# Nanobody variants against a response regulatory domain

The target is a response regulatory domain-containing protein from Pseudomonadota, and the binder is a 116-residue nanobody. Every structure and binding outcome here is predicted, not measured.

Target sequence: MGQFQLSSPTLVLVVEDDPILMMAMVEFVENAGCEPVEAYTVREAIEILETRTDIRTVFTDLDMRGSTAGMQMAVTIRDRWPPIELVMISSQPWDASQIPARGVVLGKPFDRRRIVAAIRKFAV

Starting design: QLQLVESGGGLVQAGGSLRLSCTASGSAYIMGWFRQGPGKEREFVAVIFPESGRTYYVDSVKGRFTISRDNAKNTLYLQMNSLKSEDTAVYYCAAMRDWSDEFDYWGKGTRVTVSS

Backbone model:
């Protein structure tokens, strides 16, 4: 019996600048039954989206290097790629007017099952 | 309430080896080793995901240090080979019980001194 793929993988772009957190986020994506595509910077994430048409979900840390770069990227993605689903994590509260439409922000307390479930919700 | 107890620290000559242990009172999602050298900030050394077995190391220890665990004993290990004077530090076991953006549980540390 050779290697086979059950169905086309659902690709999730994971954006995180901390390598340890990236490994955790990749594991969440895999546990949701999806295939992770890693970006360690906002620039890398945007470049991937500009060259790939098969990414349906972005899973991102909003707290990258203590800046608003993560949320600014999320707004840009909503504007340029409206169908893409956004799952965002943050330890900080965000004003509702800052959150892109249909975006999901998951805050403290962090729960692996909730994060995986949020990703799985979009894996259709 | 996860408790972490390190052991195995000591004095060792450069080029030598040492094995650290950390006994945990329960399971954790991520476990790892950090260290704090004299006058320095605490820094990451190695991490292991106990469920999947994935590991990651800081560049300065790759090829020299190996993190591992024994699930039956709830024990985390750090095998340190080819030790250098720059490895002198207090080594801390750390864990996340469930995922968060920081390690929530810390041991009291075990001292490693590498003499030239």
């Amino acid at each position: 019996m050779g290697q086979f793929q059950l169905s086309s993988p659902t690709l999730v772009l994971v954006v995180e600048d901390d390598p340890i957190l990236m490994m955790a986020m990749v594991e969440f994506v895999e546990n949701a039954g999806c295939e992770p595509v890693e970006a360690y910077t906002v620039r890398e994430a945007i470049e991937i989206l500009e060259t790939r048409t098969d990414i349906r979900t972005v899973f991102t840390d909003l707290d990258m290097r203590g800046s608003t770069a993560g949320m600014q990227m999320a707004v840009t993605i909503r504007d340029r790629w409206p169908p893409i689903e956004l799952v965002m994590i943050s330890s900080q509260p965000w004003d509702a007017s800052q959150i892109p439409a249909r975006g999901v922000v998951l805050g403290k307390p962090f729960d692996r099952r909730r994060i995986v479930a949020a990703i799985r919700k979009f894996a259709v | 309430q996860l408790q972490l107890v390190e052991s195995g620290g000591g004095l060792v000559q450069a080029g030598g080896s040492l094995r650290l242990s950390c006994t945990a009172s329960g399971s954790a999602y991520i476990m790892g080793w950090f260290r704090q050298g004299p006058g320095k900030e605490r820094e990451f050394v190695a991490v292991i995901f106990p469920e999947s077995g994935r590991t990651y190391y800081v560049d300065s220890v790759k090829g020299r240090f190996t993190i591992s665990r024994d699930n039956a004993k709830n024990t985390l290990y750090l095998q340190m080979n080819s030790l250098k004077s720059e490895d002198t530090a207090v080594y801390y076991c750390a864990a996340m019980r469930d995922w968060s953006d920081e390690f929530d549980y810390w041991g009291k540390g075990t001292r490693v001194t590498v003499s030239s």

Numbering runs sequentially along each chain, not by an antibody scheme.

The starting binder covers a target helix, with Phe44, Phe49 and Tyr56 over its nonpolar Pro19, Ile20, Met23 and Ala24. Binder Trp99 sits in a hydrophobic pocket that includes target Leu21, Phe28, Ile89 and Phe110. Around this core, salt bridges link binder Arg54 to target Glu30, binder Asp101 to target Lys108, and binder Glu51 and Asp98 to target Arg112. Each round mutates the best design so far, called the reference.

## Round 1: D98F

Per the model, D98F probably lowers affinity for the target. Binder Asp98 pairs with target Arg112, whereas the phenylalanine variant cannot be placed reliably. Lost charge pairing or added bulk could be responsible. The starting design remains the reference.

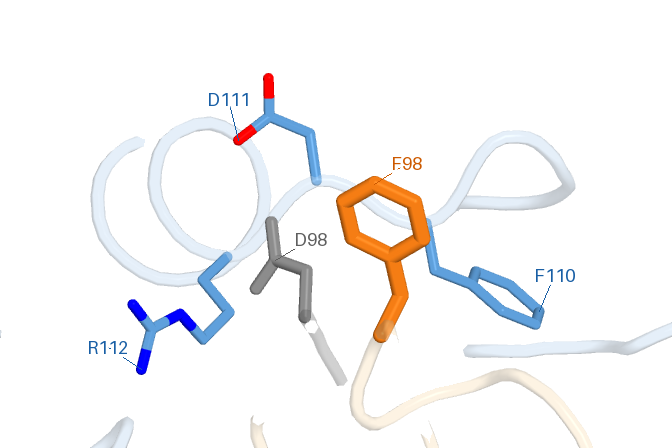
D98F beside target Phe110, Asp111 and Arg112, with the old side chain gray, the new one orange and target residues blue. Here and below, any dashes link polar atoms that lie close in one sampled model; the description keeps to bonds found in a majority of the models.

## Round 2: R54I+Y56L

Note: R54I+Y56L is expected to weaken the complex greatly. In the reference, binder Arg54 bridges to target Glu30, and binder Tyr56 lies against target Pro19 and Met23. The variant has no dependable pose. Removing both a charge and a broad ring plausibly loosens the hold on the helix, though the effects cannot be separated. Neither mutation is kept.

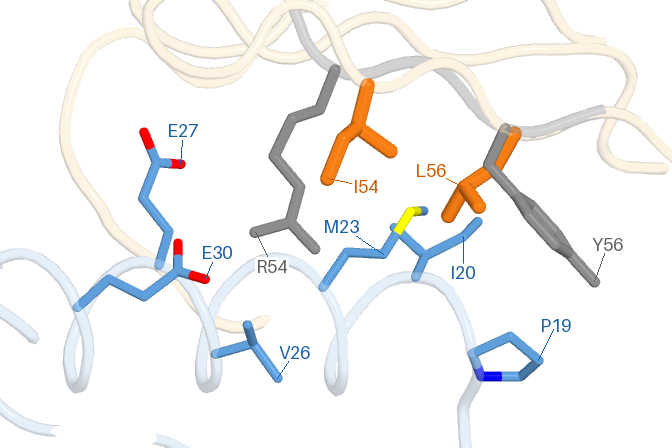
R54I+Y56L laid onto the earlier design's pose, with target Pro19, Met23 and Glu30.

## Round 3: Y29E

The thing to know about Y29E is that it is predicted to weaken the interaction. Binder Tyr29 hydrogen-bonds to target Glu27 and rests against Phe28 and Arg112. With glutamate, the binding geometry is uncertain. An acid probably covers target Phe28 poorly and may repel Glu27, so the reference stands.

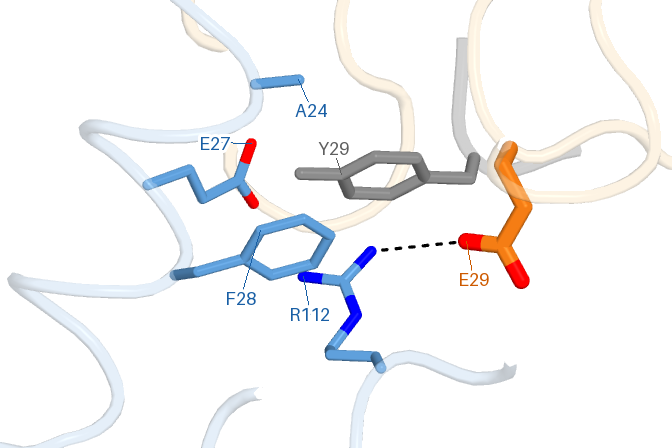
Y29E near target Glu27, Phe28 and Arg112.

## Round 4: F49L

With F49L introduced, the binder's predicted affinity rises. Binder Phe49 contacts target Met23 and Ala24, while leucine contacts Met23 and Glu27. A smaller, more flexible hydrophobic side chain may fit the helix surface better than a rigid ring. F49L is carried forward in the new reference.

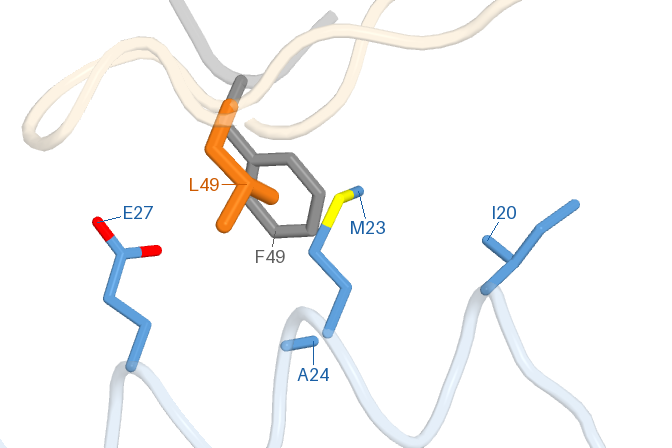
F49L against target Met23, Ala24 and Glu27.

## Round 5: E51L

For the binder carrying E51L, modelled association is strongly disfavored relative to the reference. Binder Glu51 sits near target Glu27, so leucine removes an apparent repulsion, yet no trustworthy pose emerges. The reference's contacts do not explain this, although the starting design's bridge to target Arg112 suggests a use for the acid. Glu51 stays.

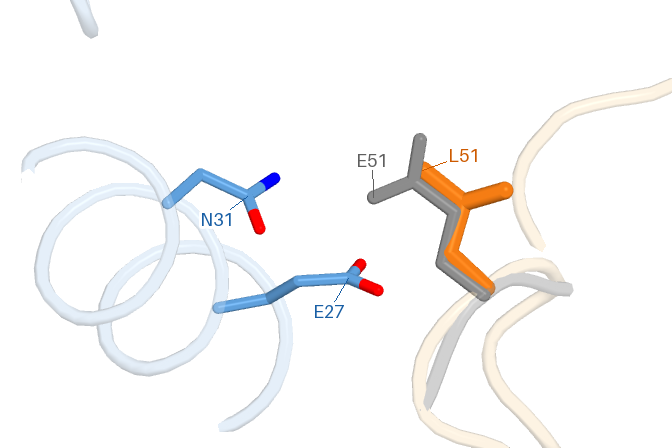
E51L near target Glu27 and Asn31.

## Round 6: V47Y

The computed effect of V47Y on binding, judged against the reference, is a large reduction. Binder Val47 nestles against target Ile20 and Met23. The tyrosine variant finds no convincing placement, perhaps because its ring is too large for the space beside the helix. The mutation is dropped.

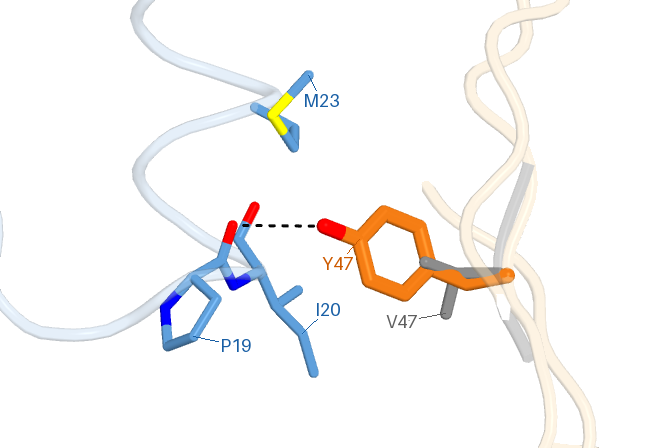
V47Y beside target Pro19, Ile20 and Met23.

## Round 7: D98Q+W99D

Per the model, D98Q+W99D probably lowers affinity sharply. Binder Gln98 still touches target Arg112, but without the salt bridge. Binder Trp99 fills the pocket around target Leu21, Met25, Phe28 and Ile89, whereas aspartate only grazes Pro109 and Phe110. Emptying that pocket is the likelier cause, though W99D is not tested alone. Both mutations are discarded.

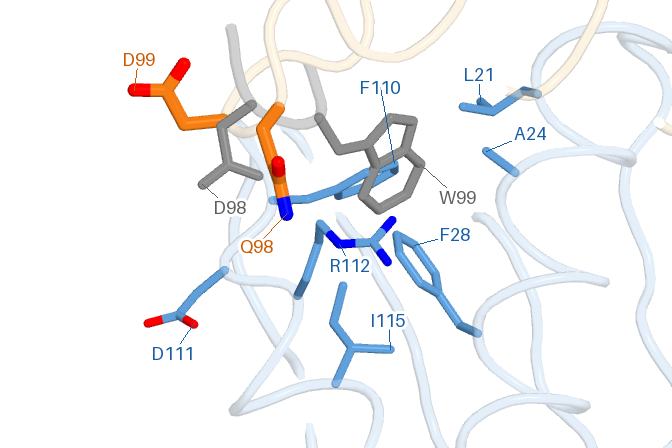
D98Q+W99D with target Leu21, Phe28, Phe110 and Arg112.

## Round 8: Y29I

Note: Y29I is expected to strengthen the complex. Isoleucine gives up tyrosine's hydrogen bond to target Glu27, keeps contact with Arg112 and adds one with Phe28 that the current reference lacks. Nonpolar packing seems to be worth more here than the hydrogen bond.

Elsewhere, binder Ile30 and Leu49 reach target Ala24. Target Arg112 switches its salt bridge from binder Asp98 to Glu51 and loses contact with binder Trp99. Y29I joins F49L in the reference.

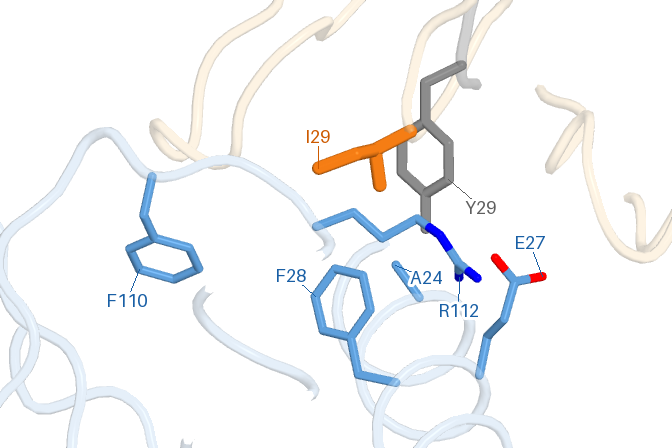
Y29I among target Glu27, Phe28 and Arg112.

## Round 9: R54L

The thing to know about R54L is that it weakens the modelled interaction. Binder Arg54 lies along target Met23 and pairs its charged tip with Glu30. Leucine, shorter and neutral, merely brushes Met23. This position appears to need reach and positive charge, so Arg54 is retained.

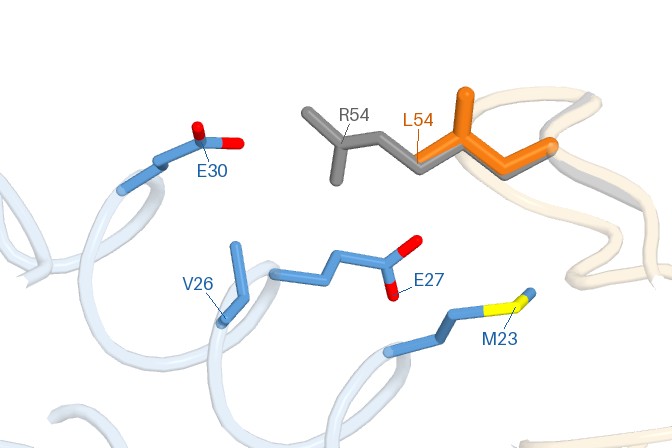
R54L near target Met23 and Glu30.

## Round 10: L49K

With L49K introduced, computed affinity falls steeply. Binder Leu49 contacts target Met23, Ala24 and Glu27, while lysine keeps only Glu27, forming a salt bridge. The pose shifts: binder Arg54 picks up target Glu38 and Tyr40, but binder Ile29, Ile30 and Glu51 lose target Phe28, Ala24 and Arg112, respectively. The new polar contacts apparently cannot repay those losses. Leu49 stays.

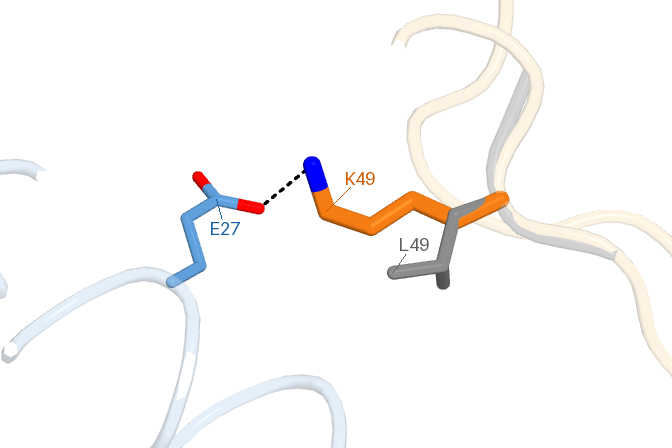
L49K beside target Glu27, with the old binder laid onto the new pose.

## Round 11: S52K+D98H

For the binder carrying S52K+D98H, predicted association is heavily disfavored relative to the reference. Binder position 52 trades a hydrogen bond to target Glu27 for a salt bridge to Glu30. Binder Asp98 rests on target Phe110 and Asp111, but histidine only skims Pro109. Binder Ile29 and Tyr56 also lose target Phe28 and Ile20, respectively. Either mutation could be responsible, and neither is kept.

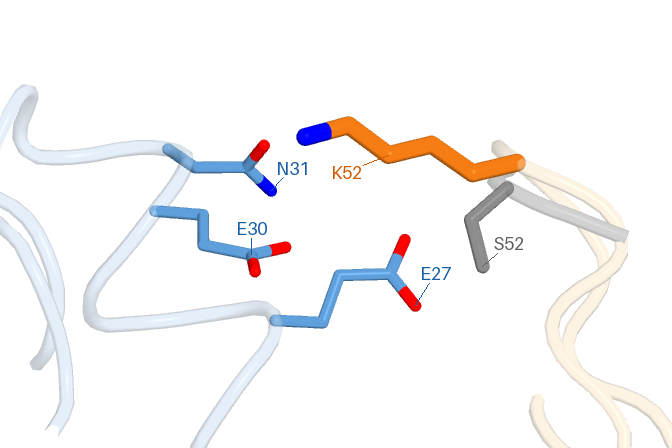
S52K near target Glu27, Glu30 and Asn31.

## Round 12: S100G

The expected effect of S100G on binding, judged against the reference, is roughly neutral. Binder Ser100 has only glancing contact with target Lys108 and Pro109, and glycine still grazes Lys108. The serine side chain seems to contribute little. The reference is unchanged.

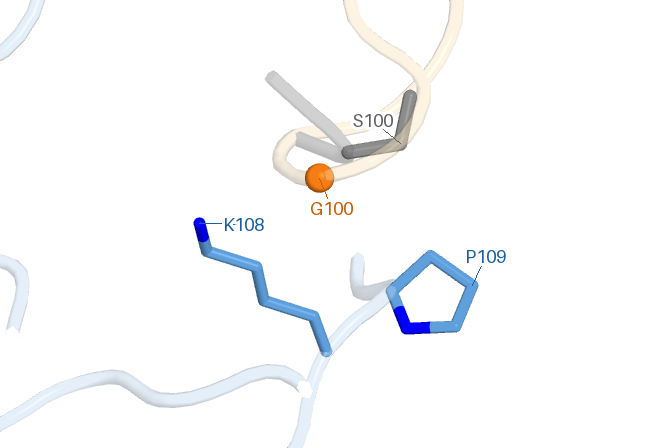
S100G beside target Lys108 and Pro109.

## Round 13: D98G+D101N

Per the model, D98G+D101N probably lowers affinity by a wide margin. Binder Asp101 bridges to target Lys108 despite the nearby acids Asp61 and Asp63. Asparagine avoids that repulsion and hydrogen-bonds to Asp63 and Lys108, but forfeits the salt bridge.

Binder Gly98 scarcely reaches the target loop, and binder Trp99 loses its backbone hydrogen bond to target Phe110. Glycine's flexibility, the missing charge or both may be to blame. The pair is dropped.

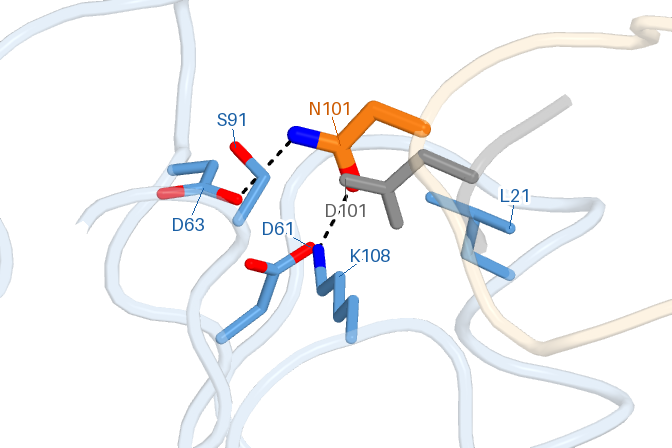
D101N among target Asp61, Asp63, Ser91 and Lys108.

## Round 14: L49V

Note: L49V is expected to weaken the complex severely. Valine preserves leucine's contacts with target Met23 and Glu27 but misses Ala24. Binder Trp99 also loses its contact with target Lys108 and its backbone bond to Phe110. A shorter side chain that branches near the backbone may seat the whole binder less well. Leu49 is retained.

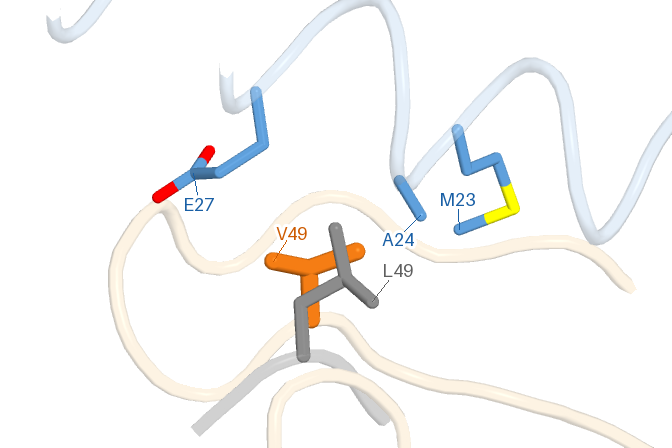
L49V against target Met23, Ala24 and Glu27.

## Round 15: D98N

The thing to know about D98N is that it leaves the predicted interaction essentially alone. Aspartate and asparagine both lie against target Phe110 and Asp111. With target Arg112 now paired to binder Glu51, shape seems to matter more than charge at binder position 98. The reference keeps Asp98.

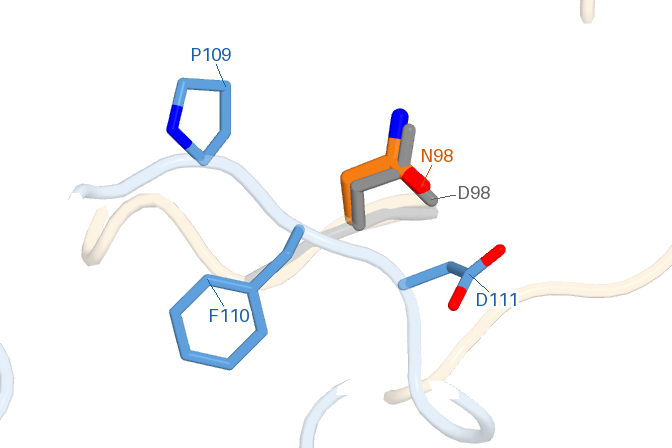
D98N beside target Pro109, Phe110 and Asp111.

## Round 16: T55Y

With T55Y introduced, modelled affinity falls. Both threonine and tyrosine at this binder position make only marginal contact with target Met23, so the contacts do not explain the result. The mutation is not carried forward.

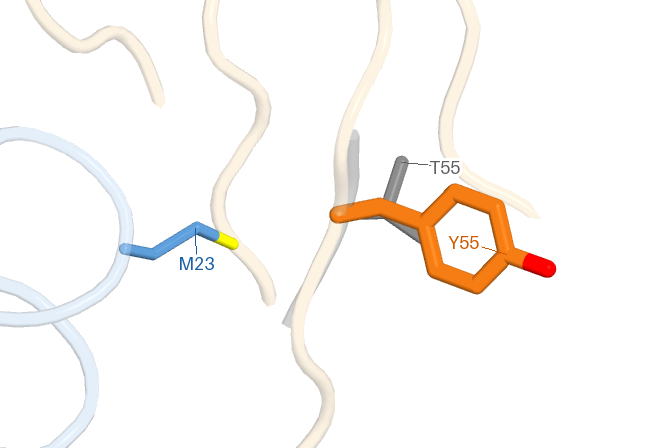
T55Y near target Met23.

## Round 17: W99F+S100T

For the binder carrying W99F+S100T, computed association is favored over the reference. Binder Phe99 keeps tryptophan's contacts with target Leu21, Ala24, Met25, Phe28, Ile89, Lys108 and Phe110, including the backbone bond to Phe110. Binder Thr100 settles against target Pro109, which serine only brushes.

Binder Met96 gains contact with target Leu21, and binder Asp101 gains a hydrogen bond to target Ser91 while losing its packing, though not its salt bridge, with Lys108. The smaller ring, the added methyl or both may improve the loop's fit. Both mutations are kept.

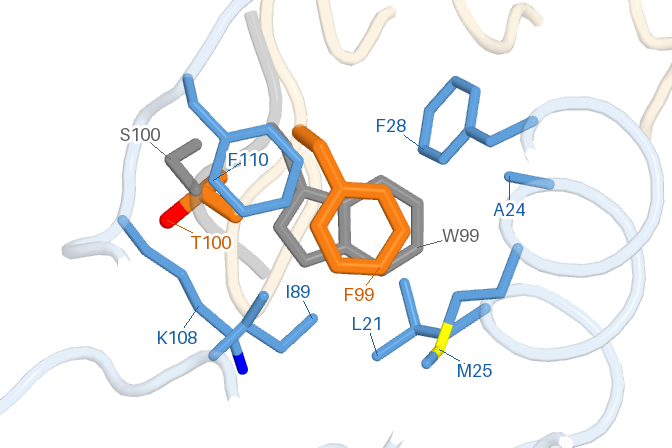
W99F+S100T with target Leu21, Met25, Phe28, Ile89 and Phe110.

## Final design and what the target wants

The best design carries Y29I+F49L+W99F+S100T. It is predicted to bind far better than the start, with a confidently modelled interface.

Final sequence: QLQLVESGGGLVQAGGSLRLSCTASGSAIIMGWFRQGPGKEREFVAVILPESGRTYYVDSVKGRFTISRDNAKNTLYLQMNSLKSEDTAVYYCAAMRDFTDEFDYWGKGTRVTVSS

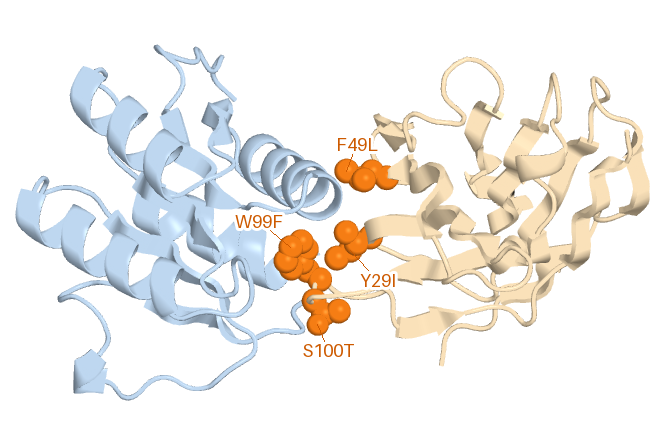
The final complex, with the target pale blue, the binder pale orange and side chains that differ from the start as orange spheres.

The predictions favor a hydrophobic core of well-matched sizes. On the binder, that means an aromatic ring at 99 for the pocket, isoleucine at 29 against target Phe28, leucine at 49 over target Met23 and Glu27, and a compact residue at 47 beside target Ile20. Binder Tyr56 covers the start of the helix.

Around that core, the favored designs pair binder Arg54 with target Glu30 and binder Asp101 with target Lys108. They also retain binder Glu51, Ser52, a small polar residue at 98 and the backbone hydrogen bond to target Phe110.

The predictions disfavor the charges tried at binder positions 29, 49 and probably 99, bulky rings at 47, 55 and 98, valine at 49, and leucine at 51 or 54. A new salt bridge appears to be a poor trade when it costs existing packing.